The target is the Fe2OG dioxygenase domain of the PKHD-type hydroxylase Sde_2812 from Saccharophagus degradans.

Target sequence: KIFPPLFNCYQGGRSFGVHVDNAIRQVPGTPVKVRTDISMTLFLSEPDEYEGGELVIEDTYGSQSVKLAAGDMVLYPATSLHSVTPVTKGRRLASFFWLQS

Starting nanobody, numbered sequentially along the chain: EVQLVESGGGLVQAGDSLRLSCTASGRLSSFYTMAWFRQAPGKEREFVSVIRIGVGSTDYADSVRGRFSISADSAKNTVYLQMNSLKPEDTAVYYCAVINLILISRRYRPSDFNHWGQGTQVTVSS

Backbone model:
Amino acid sequence: KIFPPLFNCYQGGRSFGVHVDNAIRQVPGTPVKVRTDISMTLFLSEPDEYEGGELVIEDTYGSQSVKLAAGDMVLYPATSLHSVTPVTKGRRLASFFWLQS
Amino acid sequence: EVQLVESGGGLVQAGDSLRLSCTASGRLSSFYTMAWFRQAPGKEREFVSVIRIGVGSTDYADSVRGRFSISADSAKNTVYLQMNSLKPEDTAVYYCAVINLILISRRYRPSDFNHWGQGTQVTVSS
């Protein structure tokens, strides 16, 4: 199931933190637990159209910083803390949404 | 911190095969994207192939599709690039790159990746 996408535009030094909204789900009939929700960010601005605005994803393996071309996307576990660094010039457009598997 | 070591480069003749290895050490998640890029003298670093670990999908630049094959041995944290039917145009330094996320792109760029190896030279003589 895909939840409706959210759209955002950052400028003027703004930043954003996105909350974690999901938990580990158990595979039916087994003791196996699997993360069933994925967060996705679809980049809608080209990286040279703005300064800053990197998506920072923090997990047990450290912090990863992502600033992709318009039309590209990144997938990461919904349980990851993530934020957008300040956009100091230009506009950063992106869409993000969740997949329930 | 992730560190990458490429190996398997060398001098070969046109038509030969060569297999490159990229071994990662350090902290890798169960889901990561590893790519091969190459840089010929006087040219910009260009995309060759990508594998998305955990998802199991791959992609290739048009210039190598059908000749090169990317694969992984997760137990060894190693990704391979099998290069068949090599041409002089394939002569370049080959770099592996990784990011601890799944990236889906129609055009991968060097700036999309956070960690890089030092490269291995492949030279194909006619």

All structures and binding effects here are computed predictions, and none has been tested in the laboratory.

## Candidate 1

What happens when the binder's CDR3 loop receives the substitution Leu101Val?

Result: The substitution is predicted to be helpful and is carried forward. Leucine rests against the target's Ile57, Gln64 and Val74, while valine keeps Val74 and meets Tyr76. The binder's Phe31 also gains contact with target Ile38, and its Ile99 with target Gln64. A shorter hydrophobic side chain may let neighboring residues settle closer to these target strands.

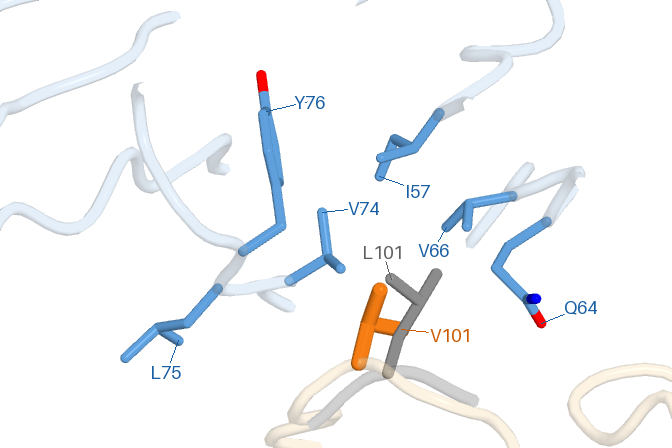
Leu101Val near target Ile57, Gln64, Val74 and Tyr76, with the old side chain gray, the new one orange and target residues blue. Only one of the repeated predictions is pictured each time, with dashes for its possible hydrogen bonds; the description keeps to bonds found in a majority of the models.

## Candidate 2

How does the best design so far respond to Phe31Ile in CDR1 together with Ile102Val and Asp112His in CDR3?

Result: The predicted effect is positive, and all three substitutions are kept. Position 31 trades the target's Ile38 for its Leu75, Tyr76 and Pro77, a largely nonpolar patch suited to isoleucine. Val102 preserves the packing and backbone hydrogen bond with target Leu75. His112 still touches target Leu68, but without the negative charge that lay near target Asp72 in the starting design. The benefit cannot be assigned to any one substitution.

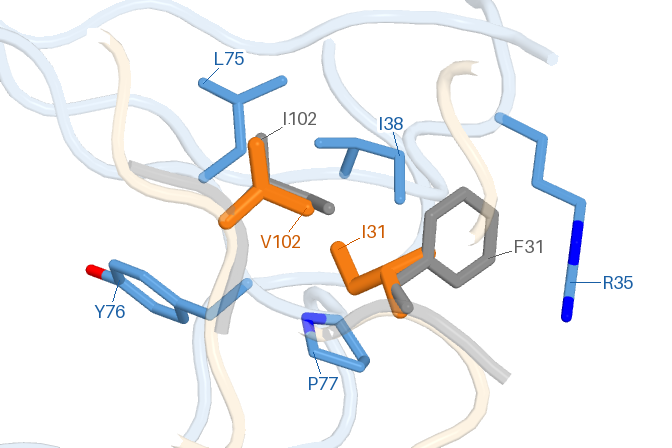
Phe31Ile and Ile102Val beside target Ile38, Leu75, Tyr76 and Pro77.

## Candidate 3

What does Ile31Thr do in the binder's CDR1?

Result: It is predicted to be harmful and is dropped. Isoleucine lies against the target's Leu75, Tyr76 and Pro77, whereas threonine only grazes Ile38, Tyr76 and Pro77. Binder Ser29 also leaves target Tyr61, and binder Asn100 loses its backbone hydrogen bond to target Gln64. The smaller, more polar side chain probably covers the patch less well.

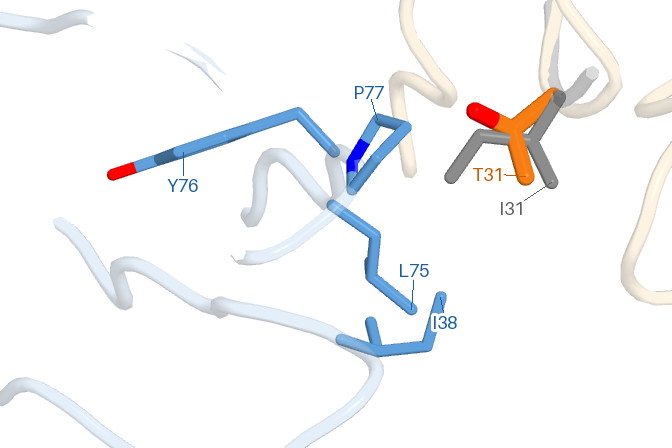
Ile31Thr with target Ile38, Leu75, Tyr76 and Pro77.

## Candidate 4

How does Ile31Ser fare at the same binder position?

Result: The predicted effect is negative, so Ile31 stays. Serine makes no lasting contact with the target and seems too short to cover its Leu75, Tyr76 and Pro77. Elsewhere, binder Arg106 gains a hydrogen bond to the backbone of target Ala70, while binder Val101 loses a contact with target Gln64.

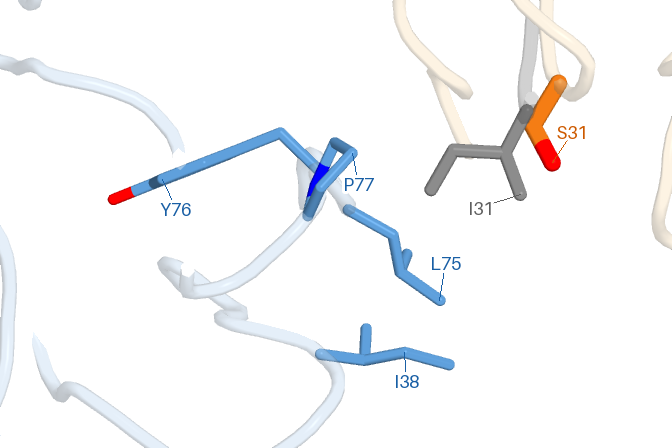
Ile31Ser beside target Ile38, Leu75, Tyr76 and Pro77.

## Candidate 5

What follows from combining Arg27Trp in CDR1 with Asn100Met and Ser105His in CDR3?

Result: The combination is predicted to be very harmful and is set aside. Trp27 extends the contact with target Tyr61 to Asp59 and Thr60. His105 keeps the hydrogen bond to target Asp72 and adds Leu68, and binder Arg106 forms a salt bridge with Asp72. Met100, however, touches only target Asp59, giving up asparagine's contacts with Tyr61 and Gln64, including the backbone hydrogen bond. The binder's Ser29, Val101 and His112 lose contacts too. These losses may outweigh the gains, though no substitution can be singled out.

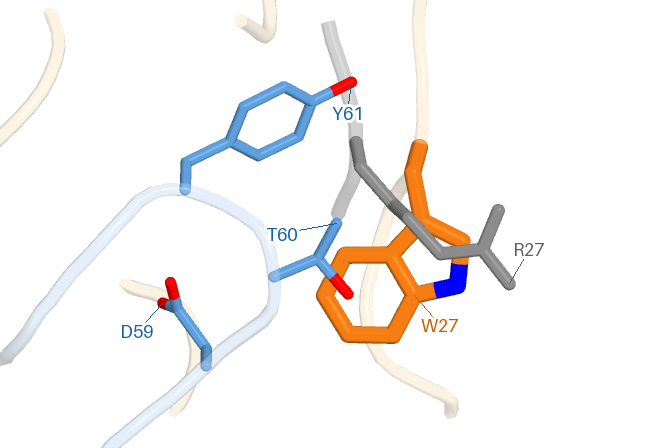
Arg27Trp next to target Asp59, Thr60 and Tyr61.

## Candidate 6

What is the effect of removing a CDR3 side chain with Arg106Gly?

Result: The substitution is predicted to be harmless but brings no gain, and Arg106 remains. Both arginine and glycine only brush the target's Asp72. Although the opposite charges could attract, this arginine appears to contribute little.

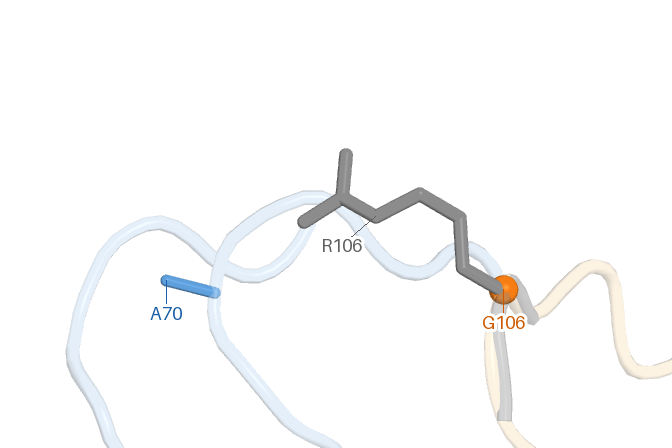
Arg106Gly near target Ala70.

## Candidate 7

How does Leu103Trp, in the middle of CDR3, affect the design?

Result: This substitution is predicted to be helpful and joins the best design so far. Leucine touches the target's Val74, whereas tryptophan lies against Leu68 and Asp72 and hydrogen-bonds to Asp72. Its indole ring offers both a broad nonpolar face and an NH donor, which plausibly suits a leucine beside an aspartate. The gain comes even though binder Val101 loses contacts with target Ile57, Gln64 and Tyr76.

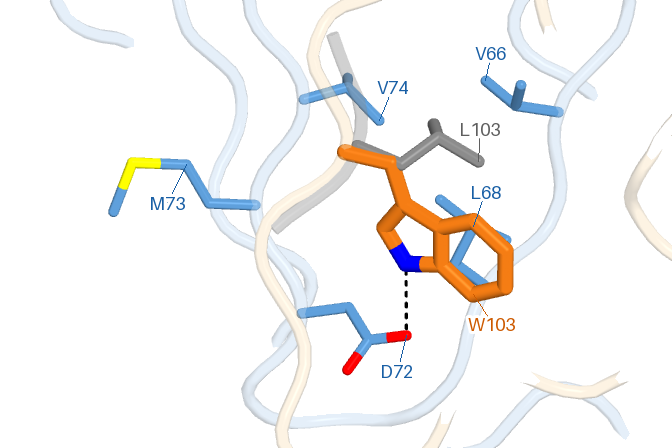
Leu103Trp among target Val66, Leu68, Asp72, Met73 and Val74.

## Candidate 8

What happens when Asn100Asp, Val102Phe and Arg106Val enter CDR3 together?

Result: The predicted effect is strongly negative, and none is kept. The binder can no longer be placed reliably on the target, so the new contacts are unknown. Previously, Asn100 engaged target Tyr61 and Gln64, Val102 paired with the backbone of target Leu75, and Arg106 was peripheral. A negative charge near target Asp59 or a bulky ring near Leu75 could be responsible, but both are conjectures.

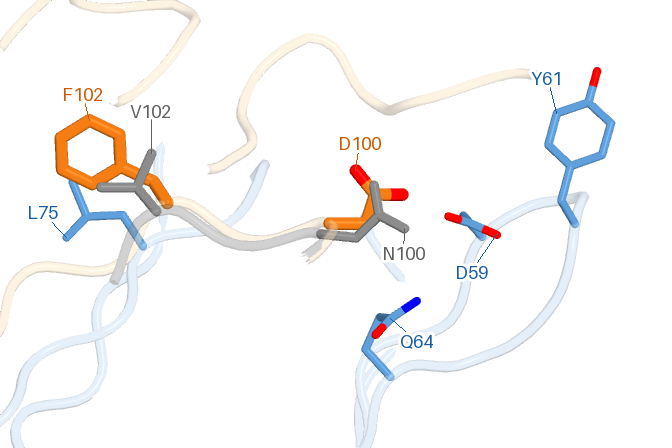
Val102Phe and Asn100Asp with target Asp59, Tyr61, Gln64 and Leu75.

## Candidate 9

What does Asn114Asp do near the end of CDR3?

Result: The predicted effect is neutral, and Asn114 is retained. Aspartate hydrogen-bonds to the target's Gln64, as asparagine does. The two are similar in size and can both accept a hydrogen bond, which may be all this position needs.

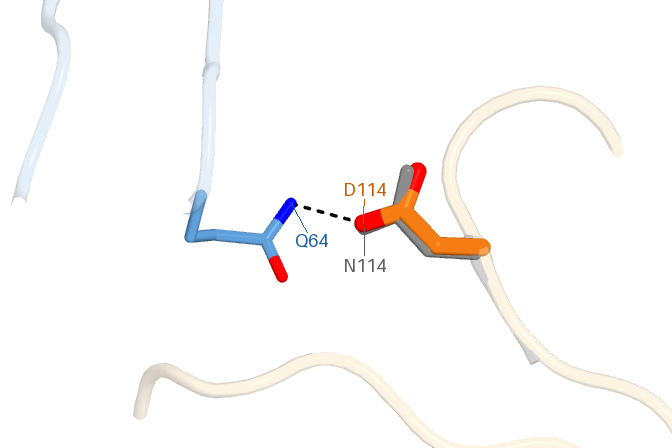
Asn114Asp facing target Gln64.

## Candidate 10

How does the design respond to Leu28Ile in CDR1 with Val102Phe and Ser105Ile in CDR3?

Result: Together they are predicted to be highly harmful and are discarded. No dependable binding arrangement emerges. Before the change, Leu28 grazed target Tyr61, Val102 paired with target Leu75, and Ser105 hydrogen-bonded to target Asp72, which an isoleucine side chain cannot do. Val102Phe is shared with candidate 8, making it a suspect, but it has not been tried alone.

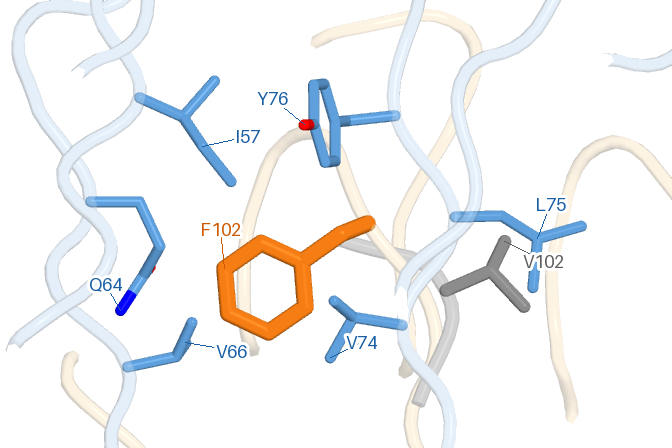
Val102Phe, laid onto the earlier design's pose, near target Val74, Leu75 and Tyr76.

## Candidate 11

What comes of Ser105Gly in the binder's CDR3?

Result: It is predicted to be harmless, with no advantage, so Ser105 stays. Serine hydrogen-bonds to the target's Asp72, while glycine makes only faint contact. That bond appears dispensable, perhaps because binder Trp103 also engages Asp72.

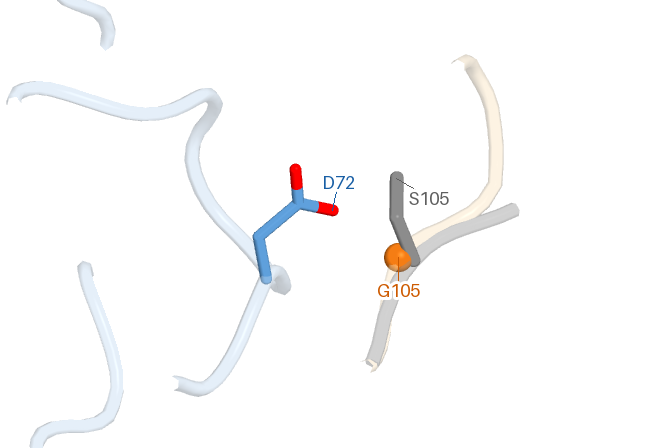
Ser105Gly beside target Asp72.

## Candidate 12

What happens when Asn100Ala shortens a CDR3 side chain?

Result: The predicted effect is strongly negative, and asparagine stays. Alanine still touches the target's Tyr61 and Gln64, but the backbone hydrogen bond to Gln64 disappears, and binder Ser29 loses Tyr61. Asparagine's particular shape and polarity may help hold both binder loops against this region.

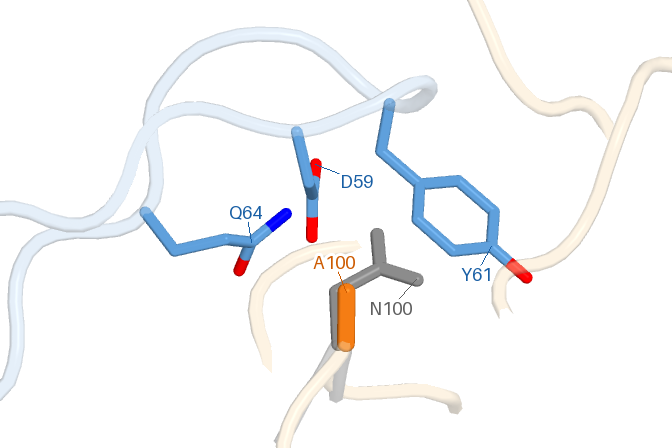
Asn100Ala near target Asp59, Tyr61 and Gln64.

## Candidate 13

How does the design take Leu28Val in CDR1?

Result: The substitution is predicted to be very harmful and is not adopted. Leucine and valine both make only glancing contact with the target's Tyr61, so the contacts do not explain the outcome. Leu28 might instead support the shape of its own loop.

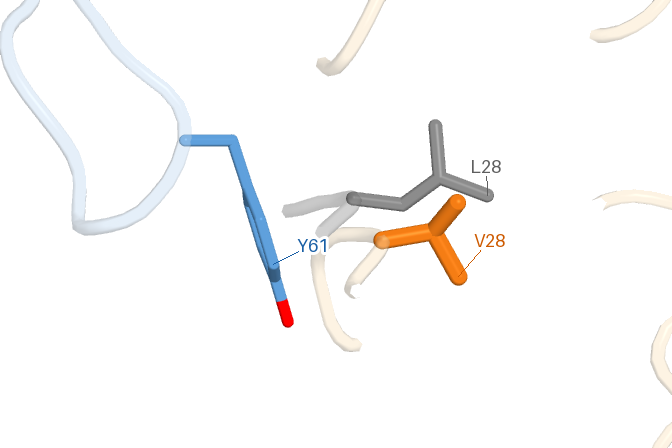
Leu28Val near target Tyr61.

## Candidate 14

What does removing a single carbon with Ile31Val do in CDR1?

Result: The predicted effect is strongly negative, and Ile31 remains. Valine keeps the target's Tyr76 and Pro77 but no longer reaches Leu75. Threonine and serine also miss Leu75, suggesting that isoleucine's reach matters. The contacts leave unexplained why valine fares worse than those polar residues.

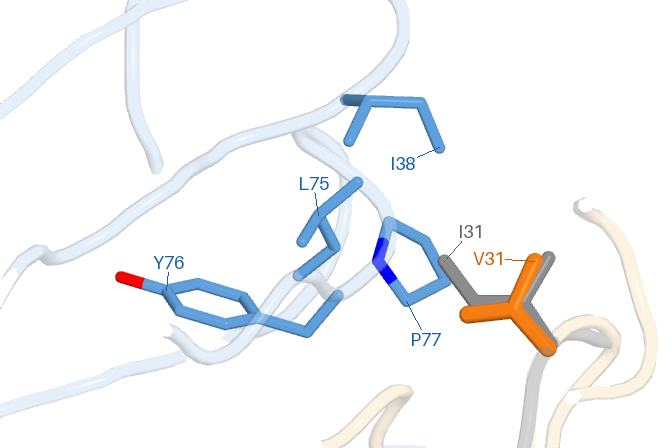
Ile31Val with target Ile38, Leu75, Tyr76 and Pro77.

## Candidate 15

What results from Arg27Ile and Ser30Leu in CDR1 alongside Trp103Arg in CDR3?

Result: This set is predicted to be very harmful and is left behind. Ile27 keeps target Tyr61, while Leu30 loses serine's faint contact with target Pro77. Arg103 touches target Leu68 but, despite its positive charge, loses the packing and hydrogen bond with Asp72. Binder Ile104 gains packing against target Met73, but binder Asn100 loses its bond to target Gln64 and binder His112 leaves Leu68. Removing tryptophan may contribute, though its share is unknown.

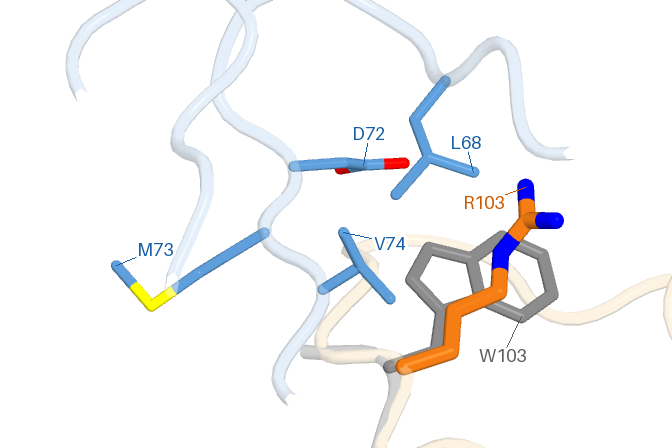
Trp103Arg among target Leu68, Asp72, Met73 and Val74.

## Candidate 16

What is the effect of introducing a charge into CDR3 with Ile99Arg?

Result: The predicted effect is strongly negative, so Ile99 is kept. Isoleucine rests against the target's Gln64, whereas arginine hydrogen-bonds to Gln64 and the backbone of Ser65. Binder Ile104 gains packing against target Met73, but binder Asn114 loses its bond to Gln64 and binder His112 loses target Leu68. The long, charged side chain may form its bonds at its neighbors' expense.

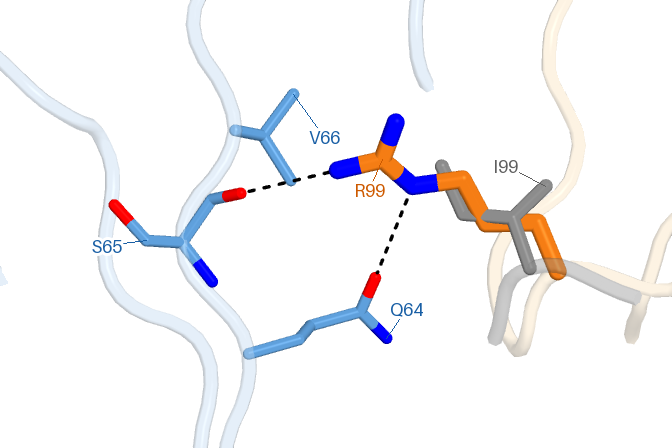
Ile99Arg beside target Gln64, Ser65 and Val66.

## Candidate 17

How do Leu28Phe in CDR1 and Ile99Val and Trp103Tyr in CDR3 work together?

Result: They are predicted to be harmful, and the best design so far is unchanged. Phe28 has no stable target contact, and Val99 keeps target Gln64. Tyr103 retains target Leu68 but exchanges Asp72 for packing against Val66 and Val74 and a hydrogen bond to Gln64. The binder's Arg27, Ser29 and Asn100 all stop packing against target Tyr61, although binder Val2 now touches it and Arg27 gains a backbone hydrogen bond there. Either rearrangement could be costly, and the substitutions cannot be judged separately.

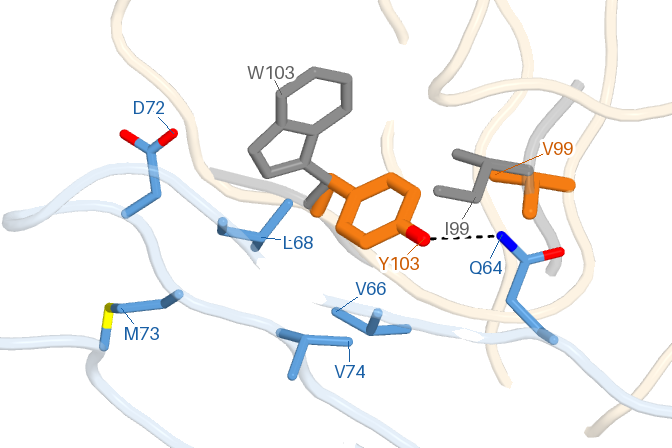
Trp103Tyr and Ile99Val with target Gln64, Val66, Leu68, Asp72 and Val74.

## Candidate 18

What happens with Asn100Thr, which exchanges one polar CDR3 residue for another?

Result: It is predicted to be very harmful, and Asn100 stays. Threonine only skims the target's Asp59 and Gln64, losing the contact with Tyr61 and the backbone hydrogen bond to Gln64. Polarity alone seems insufficient without asparagine's shape.

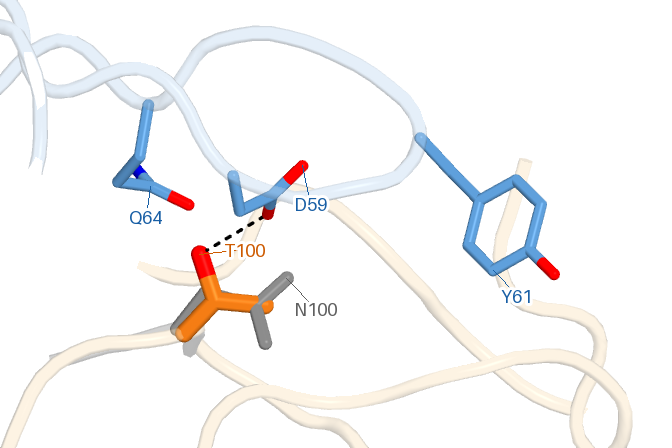
Asn100Thr near target Asp59, Tyr61 and Gln64.

## Candidate 19

How does an aromatic ring fare at that position, with Asn100Phe?

Result: The predicted effect is strongly negative, and the substitution is dropped. Phenylalanine keeps the target's Tyr61 and Gln64, including the backbone hydrogen bond, and adds Asp59. Yet the binder's Arg27 and Ser29 stop packing against Tyr61, and its Ile31 leaves target Leu75. Binder Val2 gains contact with Tyr61, and Arg27 a backbone hydrogen bond to it. The ring may displace CDR1, and the bond to Gln64 cannot by itself explain the preference for asparagine.

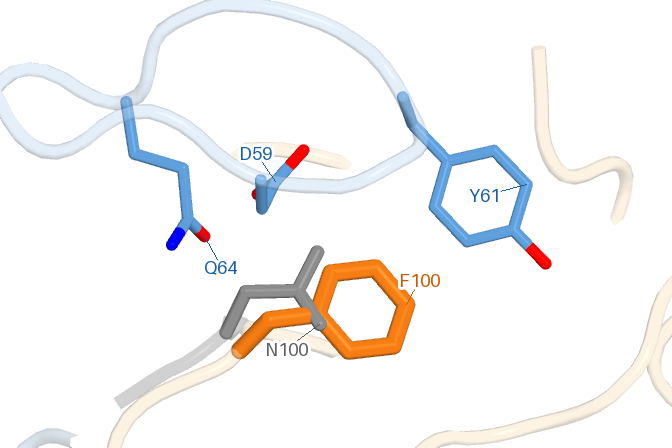
Asn100Phe beside target Asp59, Tyr61 and Gln64.

## The final design

Candidate 7 is the best overall, carrying Phe31Ile, Leu101Val, Ile102Val, Leu103Trp and Asp112His. It is predicted to bind far better than the starting nanobody, and its interface is modeled with confidence.

Final sequence: EVQLVESGGGLVQAGDSLRLSCTASGRLSSIYTMAWFRQAPGKEREFVSVIRIGVGSTDYADSVRGRFSISADSAKNTVYLQMNSLKPEDTAVYYCAVINVVWISRRYRPSHFNHWGQGTQVTVSS

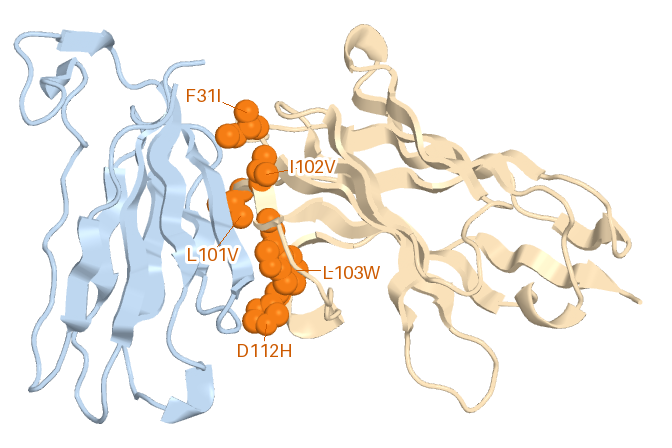
The final complex, with the target pale blue, the binder pale orange and side chains that differ from the start shown as orange spheres.

## What the predictions favor

The predictions favor a CDR3 running along the target's Asp72 to Pro77 strand, with backbone hydrogen bonds from binder Val102 to target Leu75 and from binder Ile104 to target Met73. Beside this pairing, they favor a compact valine at binder position 101 against target Val74, and tryptophan at 103 to cover target Leu68 and donate a hydrogen bond to Asp72. Binder His112 also meets Leu68, though its individual value is untested.

In CDR1, isoleucine is preferred at 31, spanning the target's Leu75, Tyr76 and Pro77, while the binder's Arg27 and Ser29 lie against target Tyr61. Around target Gln64, the favored binder residues are a nonpolar isoleucine at 99, asparagine at 100, and a hydrogen-bonding asparagine or aspartate at 114. Binder positions 105 and 106 each tolerate glycine.

The predictions argue against replacing the binder's Asn100, shrinking Ile31, placing arginine at 99, or changing Leu28 to valine despite its slight contact with the target. Phenylalanine at 102 is suspect, though only from combined substitutions. New contacts are no guarantee of better predicted binding, especially when they disturb the existing fit at the target's Tyr61, Gln64, Leu68 or Leu75.